Substitutions in a minibinder against an SDR family oxidoreductase

The target was an SDR family NAD(P)-dependent oxidoreductase from Actinomycetes.

Target sequence: MPSPTNHHSSTHHFIAHHRPAGENHVKYTHELTFDGYDALFEANVPSAYFVTAALIPGMVKHGSGSIINISSMSGKIGMPGGAAYGATKAALSSMTQSWAAELADAGIRVNAVAPGPVYTAVQDPSVTAAIGDSTALKRAAQPEEIADSIAFLASDRASYITGAILSVDGGRTAI

Starting binder sequence: MSPEELKKISIELVRDVLREYKDDEEEVEEIIKLAESIDPEEMFFPIFAFLAAMTPPGGEPPENREDVEEILEEYKEEKKQ

Backbone model:
């Protein structure tokens, strides 16, 4: 009985109860169900598209903005078990480029961060570490190392950066 | 802040922001249903990016988890009143 969260007030929130976390990210093609596929796409593709679409008119009116999409190294290189997940992240990278072109004259920059392996609760830490061993830096990242890249792209220090899919992956996709 | 709490507050904040730009509540709720598919453990980077996008010119976007959580906590307290 999964119960998650909390408490005494009986209801809750219960998206997946942490076991096994992150499983839709790594599923061999014949093992991913229609529902798993749809959930993966809903979470990563139309959600990002339509939230962004709703914000754009206000950003255009304001004349500035920085949109940052969260892609993945899986959207750049092939990984066993990543066909569906990687496709969703490649879609985000493509939308990033189209929005950068579309919104540049309004003063809006649009970029993506493409993380490699990161120690989060989504994956078993031993799996994360194993993927980290494959990077040029021979380790996975801490979440702060991804957050720092997001903060940079959001800042005025990135004023000439738009349309970029920034690899933050310990060099994994360079080798 | 637990991943579940972070997601809950984030979704409510995004809903309120969407209401500023959309007159149609059904459309807002359709968009929110899509965002509800995001795993709580995966919400931090998207909400970070969302808050950065919402920062007005000359304002200071969040720089780290502590900033994000502070913004979400302030929102939560404001909504109680």
């Amino acid at each position: 009985m999964p119960s998650p969260t909390n408490h005494h007030s009986s209801t809750h929130h219960f998206i997946a109860h942490h076991r096994p976390a992150g499983e839709n990210h790594v599923k061999y093609t014949h093992e991913l169900t229609f529902d798993g596929y749809d959930a993966l796409f809903e979470a990563n593709v139309p959600s990002a598209y339509f939230v962004t679409a709703a914000l754009i008119p206000g950003m255009v009116k304001h004349g500035s903005g920085s949109i940052i999409n969260i892609s993945s190294m899986s959207g750049k290189i092939g990984m066993p078990g990543g066909a569906a997940y990687g496709a969703t992240k490649a879609a985000l990278s493509s939308m990033t480029q189209s929005w950068a072109a579309e919104l540049a004259d309004a003063g809006i920059r649009v970029n993506a961060v493409a993380p490699g392996p990161v120690y989060t609760a989504v994956q078993d830490p031993s799996v994360t570490a194993a993927i980290g061993d494959s990077t040029a830096l021979k380790r996975a990242a801490q979440p702060e190392e991804i957050a720092d890249s997001i903060a940079f792209l959001a800042s005025d220090r990135a004023s000439y950066i738009t349309g970029a899919i920034l690899s933050v992956d310990g060099g994994r996709t360079a080798i | 802040m637990s991943p579940e709490e972070l997601k809950k507050i984030s979704i409510e904040l995004v809903r309120d922001v969407l209401r500023e730009y959309k007159d149609d509540e059904e459309e807002v709720e359709e968009i929110i249903k899509l965002a509800e598919s995001i795993d709580p453990e995966e919400m931090f980077f998207p909400i970070f990016a969302f808050l950065a996008a919402m920062t007005p010119p000359g304002g200071e976007p969040p720089e780290n988890r502590e900033d994000v959580e502070e913004i979400l906590e302030e929102y939560k307290e404001e909504k109680k009143q």

All structures and binding effects described here were computed, and none was measured.

1. The binder substitution Phe44→Ile ranked far lower than the starting design, which remained the template. In helix 3, Phe44 had only grazed target Ala147, but isoleucine made no steady contact and the binder shifted on the target. The ring may have supported the binding geometry in a way its light contact did not reveal.

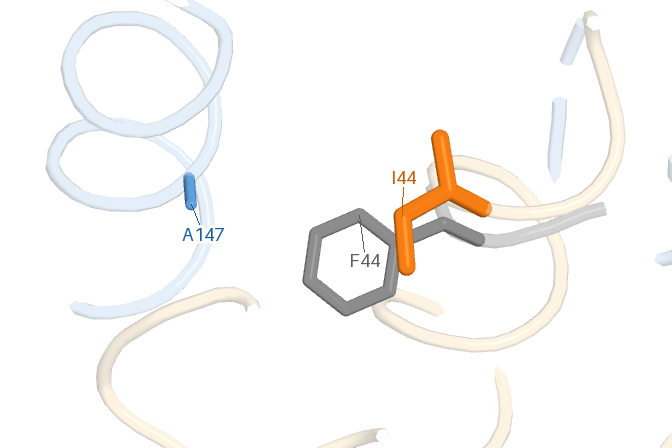
Phe44→Ile is shown near target Ala147, with the old side chain gray, the new one orange and target residues blue. Only one of the repeated predictions is pictured each time, with dashes for its possible hydrogen bonds; the text follows the consensus of the predictions, so the two can differ.

2. Ala49→Glu/Glu63→Arg was computed to be highly unfavorable. Ala49 in helix 3 had rested against target Ile68, and loop residue Glu63 had brushed target Asp148 and Ala151. The candidate could not be placed reliably on the target. Forcing a larger, charged side chain against isoleucine was a plausible cause, although neither substitution was tested alone.

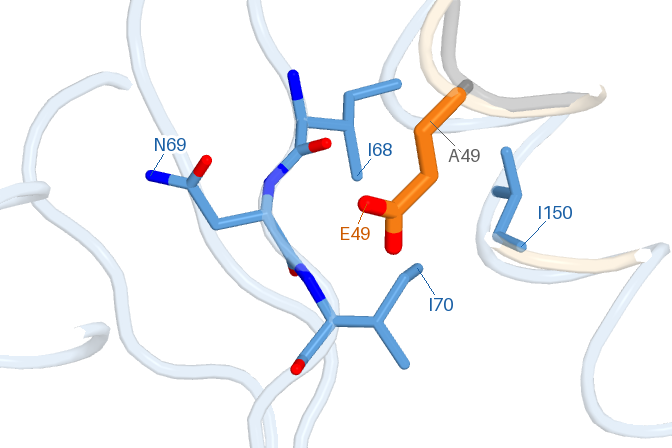
Ala49→Glu is laid onto the earlier design's pose beside target Ile68, Asn69, Ile70 and Ile150.

3. Ser37→His/Pro46→Ile outperformed the template in silico. In helix 2, histidine kept serine's hydrogen bond to target Glu42 and contact with Ala43, while also packing against target Ala39 and Glu42. In helix 3, Ile46 settled against target Ile70, which proline had hardly reached. The binder shifted: its Asp39 and Glu41 gained hydrogen bonds to target His25 and Thr120, respectively, while its Glu42 lost one to His25. Both substitutions were carried forward.

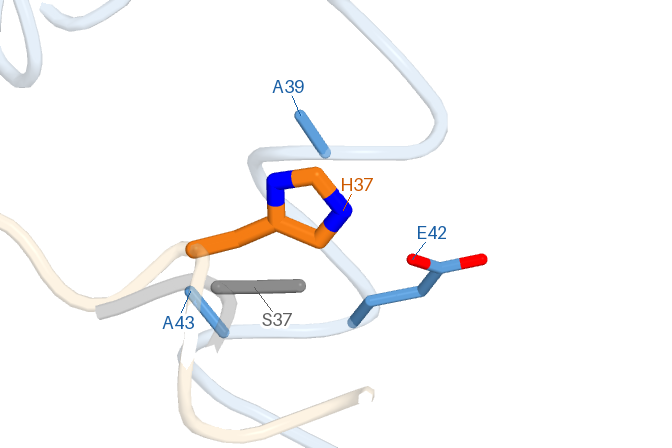
Ser37→His is shown with target Ala39, Glu42 and Ala43.

4. Lys22→Glu/Phe45→Leu ranked far below the new template. Loop position 22 lost its contact with target Ala54. In helix 3, Leu45 still reached target Ile70, Ile146 and Ile150, but exchanged Pro143 for Ala147. Leucine may have filled this hydrophobic patch less fully than a ring, though either substitution could have caused the drop.

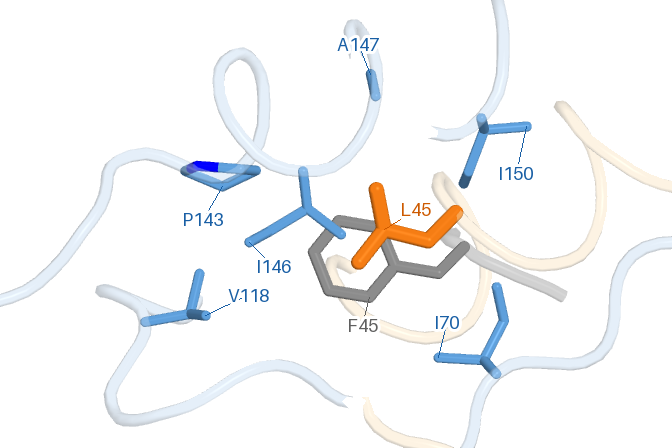
Phe45→Leu appears among target Ile70, Val118, Pro143, Ile146, Ala147 and Ile150.

5. Glu42→Met/Phe48→Tyr, both in helix 3, was expected to hurt binding greatly. Binder Glu42 had formed a salt bridge with target Lys89 and a hydrogen bond with Tyr85, and methionine replaced neither. Phe48 had covered target Ala147, Ile150 and Ala151, whereas tyrosine kept only Ile150 as the binder shifted. Both losses could have contributed.

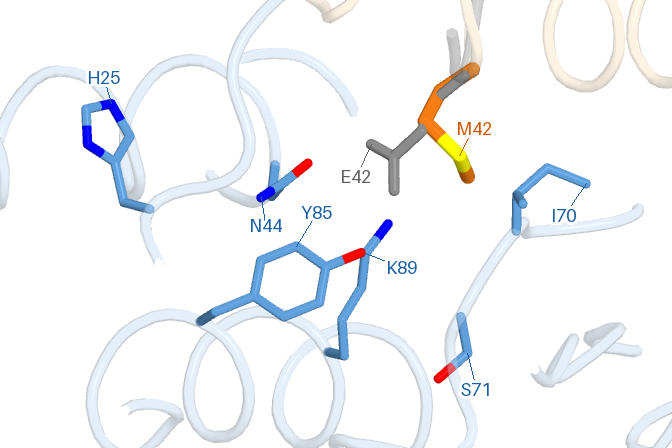
Glu42→Met is drawn with target residues including His25, Ile70, Tyr85 and Lys89.

6. With Phe48→Met, the candidate ranked higher and became the template. Methionine lay against the same target residues as phenylalanine, Ala147, Ile150 and Ala151, so the contacts alone did not explain the gain. A flexible, unbranched side chain may have followed this nonpolar helix surface more comfortably than a rigid ring.

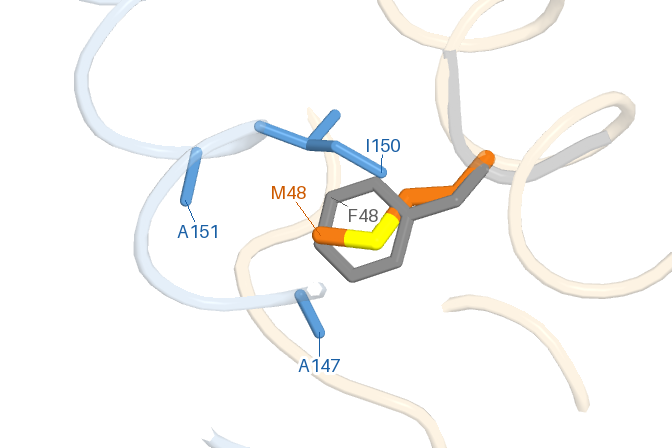
Phe48→Met is shown against target Ala147, Ile150 and Ala151.

7. Leu34→Gln/Pro40→Ala underperformed in silico. Leu34 in helix 2 had lain across target Glu42, Pro46 and Ser47, while glutamine met target Glu42 and Ala43. In helix 3, alanine lost proline's faint contact with target Ala21. Altered packing or the loss of proline's backbone restraint might have been responsible.

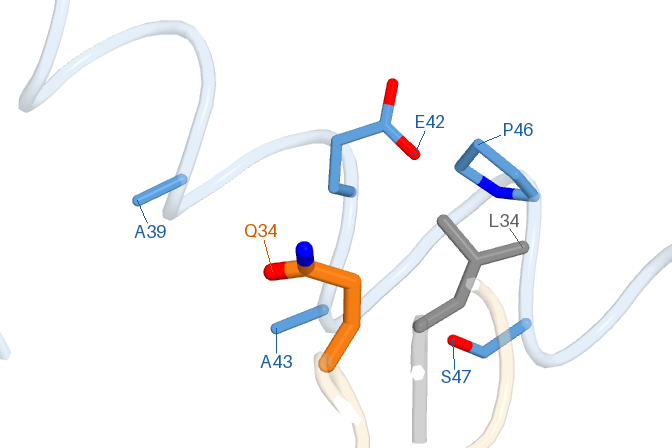
Leu34→Gln appears beside target Ala39, Glu42, Ala43, Pro46 and Ser47.

8. On its own, Glu42→Leu was computed to be strongly unfavorable. Leucine only skimmed target Tyr85 and Lys89, giving up the hydrogen bond and salt bridge. Together with candidate 5, this suggested that the site needed a polar, preferably negative partner, for which hydrophobic bulk was a poor replacement.

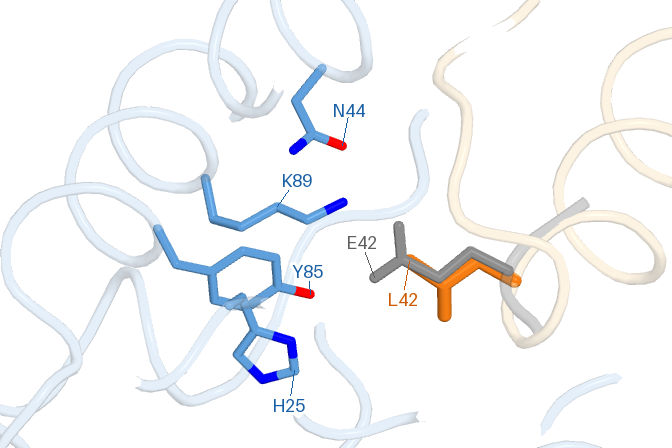
Glu42→Leu is shown with target His25, Asn44, Tyr85 and Lys89.

9. The reversion Ile46→Pro ranked about level with the template, which kept Ile46. Both residues packed against target Ile70, and binder Glu42 traded its hydrogen bond to target Tyr85 for one to His25. The result pointed to His37 as the likelier source of the gain in candidate 3, although Met48 was now present too.

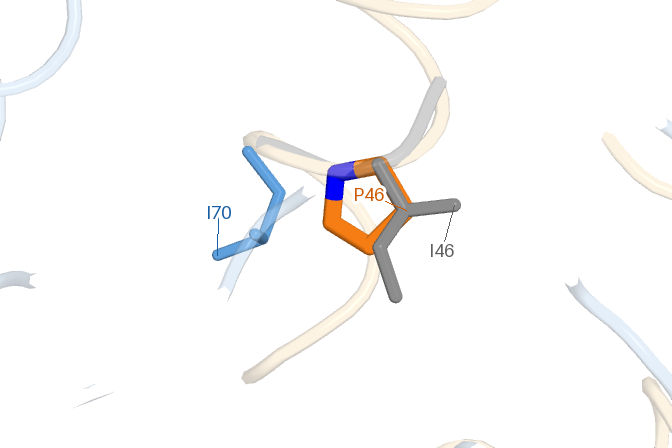
Ile46→Pro is drawn next to target Ile70.

10. Phe44→Met/Phe45→Arg underperformed severely in silico, and no dependable binding arrangement emerged. In the template, Phe44 had contacted target Ala147, and Phe45 had sat among target Ile70, Pro143, Ile146 and Ile150. Burying arginine's charge there would probably be costly, but candidate 1 had shown that replacing Phe44 alone could also bring a large drop.

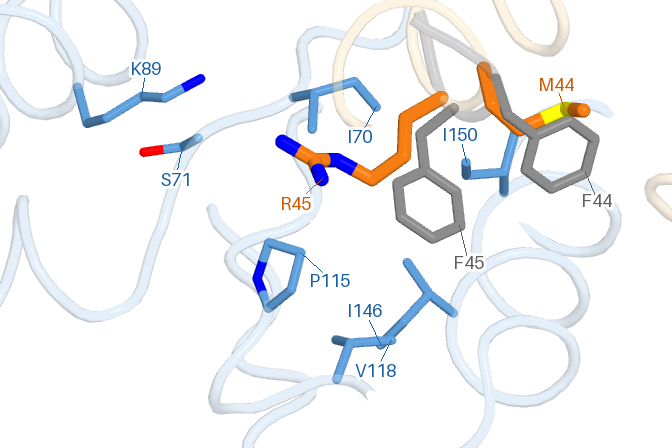
Phe44→Met/Phe45→Arg is laid onto the earlier design's pose near target residues including Ile70, Val118, Ile146 and Ile150.

11. Tyr21→Met/Glu41→Thr was expected to hurt. In helix 1, methionine preserved tyrosine's contacts with target Ala54 and Leu55. In helix 3, threonine touched target Thr120 and Pro143 but lacked glutamate's hydrogen bonds to Thr120 and the Val122 backbone. Its shorter reach seemed the likelier problem, although binder His37 and Ile38 also lost contacts.

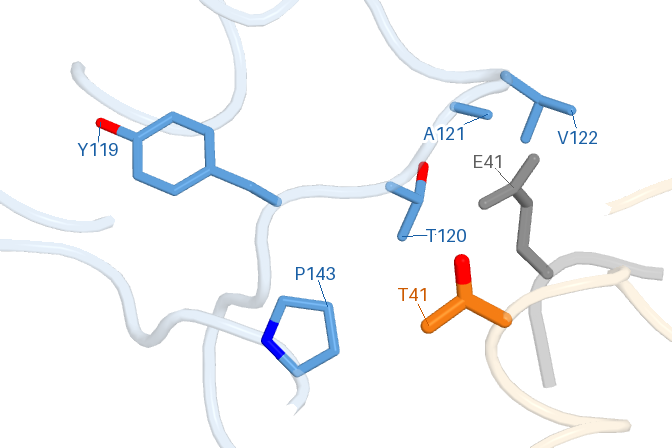
Glu41→Thr is shown with target Tyr119, Thr120, Ala121, Val122 and Pro143.

12. A far lower ranking followed Leu34→Ile/Glu63→Tyr. Isoleucine held on to target Glu42 but lost target Pro46 and Ser47, while position 63 stayed at the fringe of the interface. Binder Met54 also parted from target Leu55. Branching close to the backbone may have suited position 34 poorly, though that effect was not isolated.

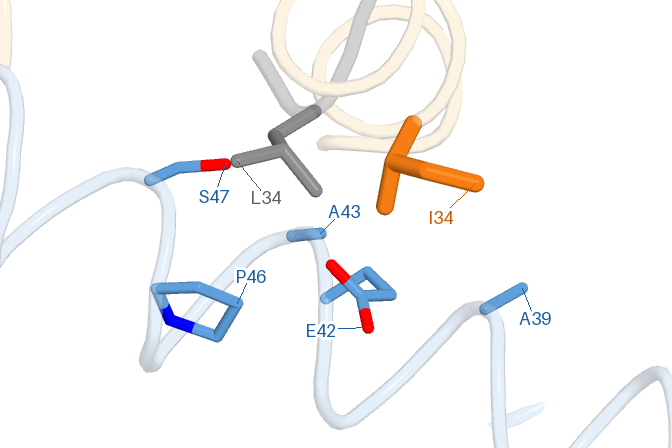
Leu34→Ile appears with target Ala39, Glu42, Ala43, Pro46 and Ser47.

13. Leu34→Arg was computed to be roughly neutral, and the template kept leucine. Arginine preserved the contacts with target Glu42, Pro46 and Ser47 and added a salt bridge to that glutamate. Its long aliphatic stem apparently stood in for leucine, while the cost of shedding water may have offset the new charge pair.

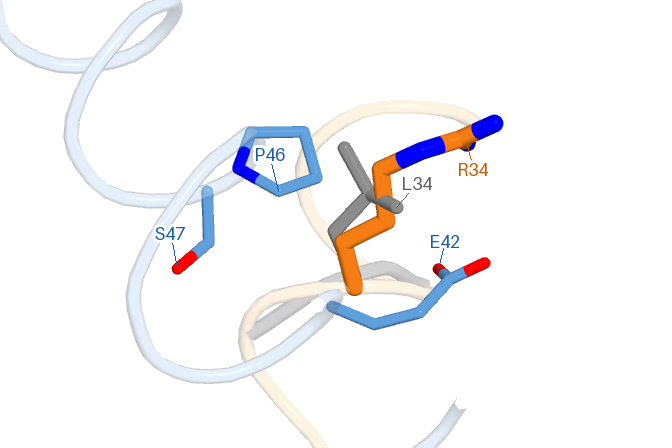
Leu34→Arg is drawn beside target Glu42, Pro46 and Ser47.

14. Ala35→Lys/Met48→Leu ranked far lower. In helix 2, lysine formed a hydrogen bond to target Ser47, which alanine had scarcely touched. Leu48 kept target Ala147 and Ile150 but lost Ala151, and binder Glu42 lost its hydrogen bond to target Tyr85. Branched leucine may have fitted less well than methionine, but lysine could have shared the blame.

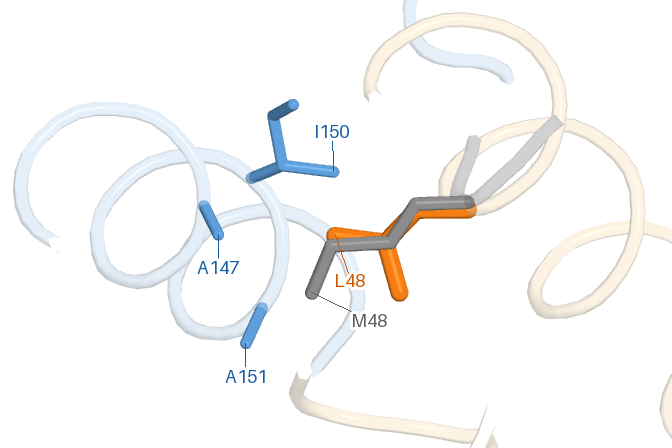
Met48→Leu is shown against target Ala147, Ile150 and Ala151.

15. The candidate carrying Ala35→Arg/Ile46→Val underperformed in silico. Arginine gained a hydrogen bond to target Ser47 and contact with Val51, and valine still met target Ile70, so the contacts left the decline unexplained. As in candidate 14, an added hydrogen bond from position 35 did not ensure a better ranking.

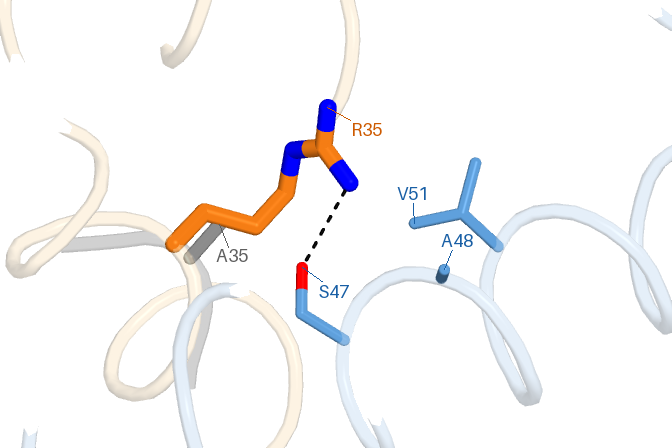
Ala35→Arg appears near target Ser47, Ala48 and Val51.

16. Ile46→Met left the ranking essentially unchanged and was not adopted. Methionine leaned on target Ile70, as isoleucine and proline had. This position seemed to accept quite different nonpolar shapes, with no evident reward for extra length.

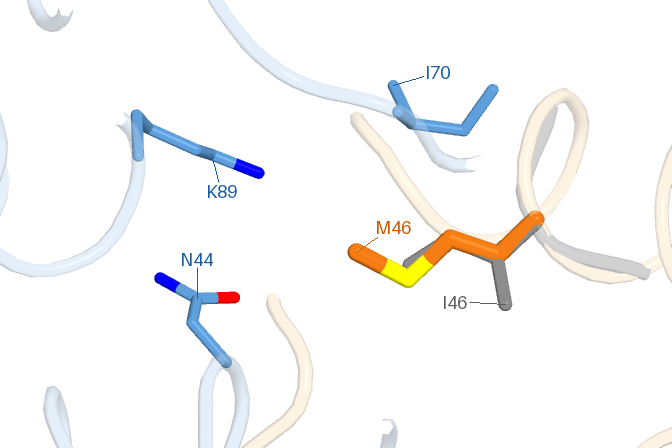
Ile46→Met is drawn with target Asn44, Ile70 and Lys89.

17. Met48→Tyr was expected to hurt binding severely. Tyrosine still covered target Ala147, Ile150 and Ala151, but binder Phe44 lost target Ala147 and binder Pro57 lost target His62. A rigid ring bearing a polar hydroxyl may have suited this nonpolar surface poorly and disturbed packing elsewhere, consistent with candidate 5.

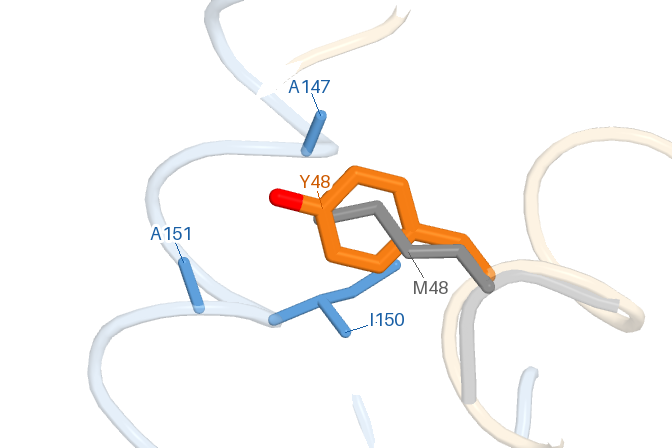
Met48→Tyr is shown beside target Ala147, Ile150 and Ala151.

The best design was candidate 6, carrying Ser37→His/Pro46→Ile/Phe48→Met. It ranked far higher than the starting design, and its interface was predicted with confidence.

Final binder sequence: MSPEELKKISIELVRDVLREYKDDEEEVEEIIKLAEHIDPEEMFFIIMAFLAAMTPPGGEPPENREDVEEILEEYKEEKKQ

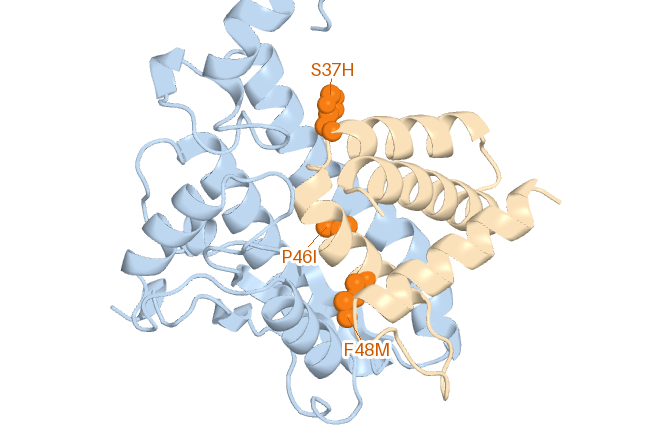
The final complex is shown with the target pale blue, the binder pale orange and the side chains that differ from the start as orange spheres.

Against this target, the predictions favored a hydrophobic face on binder helix 3. Phe44 met target Ala147, Phe45 occupied the patch around target Ile70 and Ile146, flexible Met48 lay along target Ala147, Ile150 and Ala151, and small Ala49 sat against target Ile68. Binder position 46 accepted isoleucine, proline or methionine.

Beside that face, they favored specific polar partners: binder Glu42 for target Tyr85 and Lys89, binder Glu41 for target Thr120 and the Val122 backbone, and binder His37 for target Glu42. At binder position 34, leucine and arginine, which both reached target Pro46 and Ser47, served about equally. Support for the choices at positions 37, 41, 45 and 49 was less direct, because they were changed only in pairs.

The predictions argued most clearly against isoleucine at binder position 44, tyrosine at 48 and a hydrophobic residue at 42. More tentatively, they disfavored charges at 45 and 49 and long basic side chains at 35.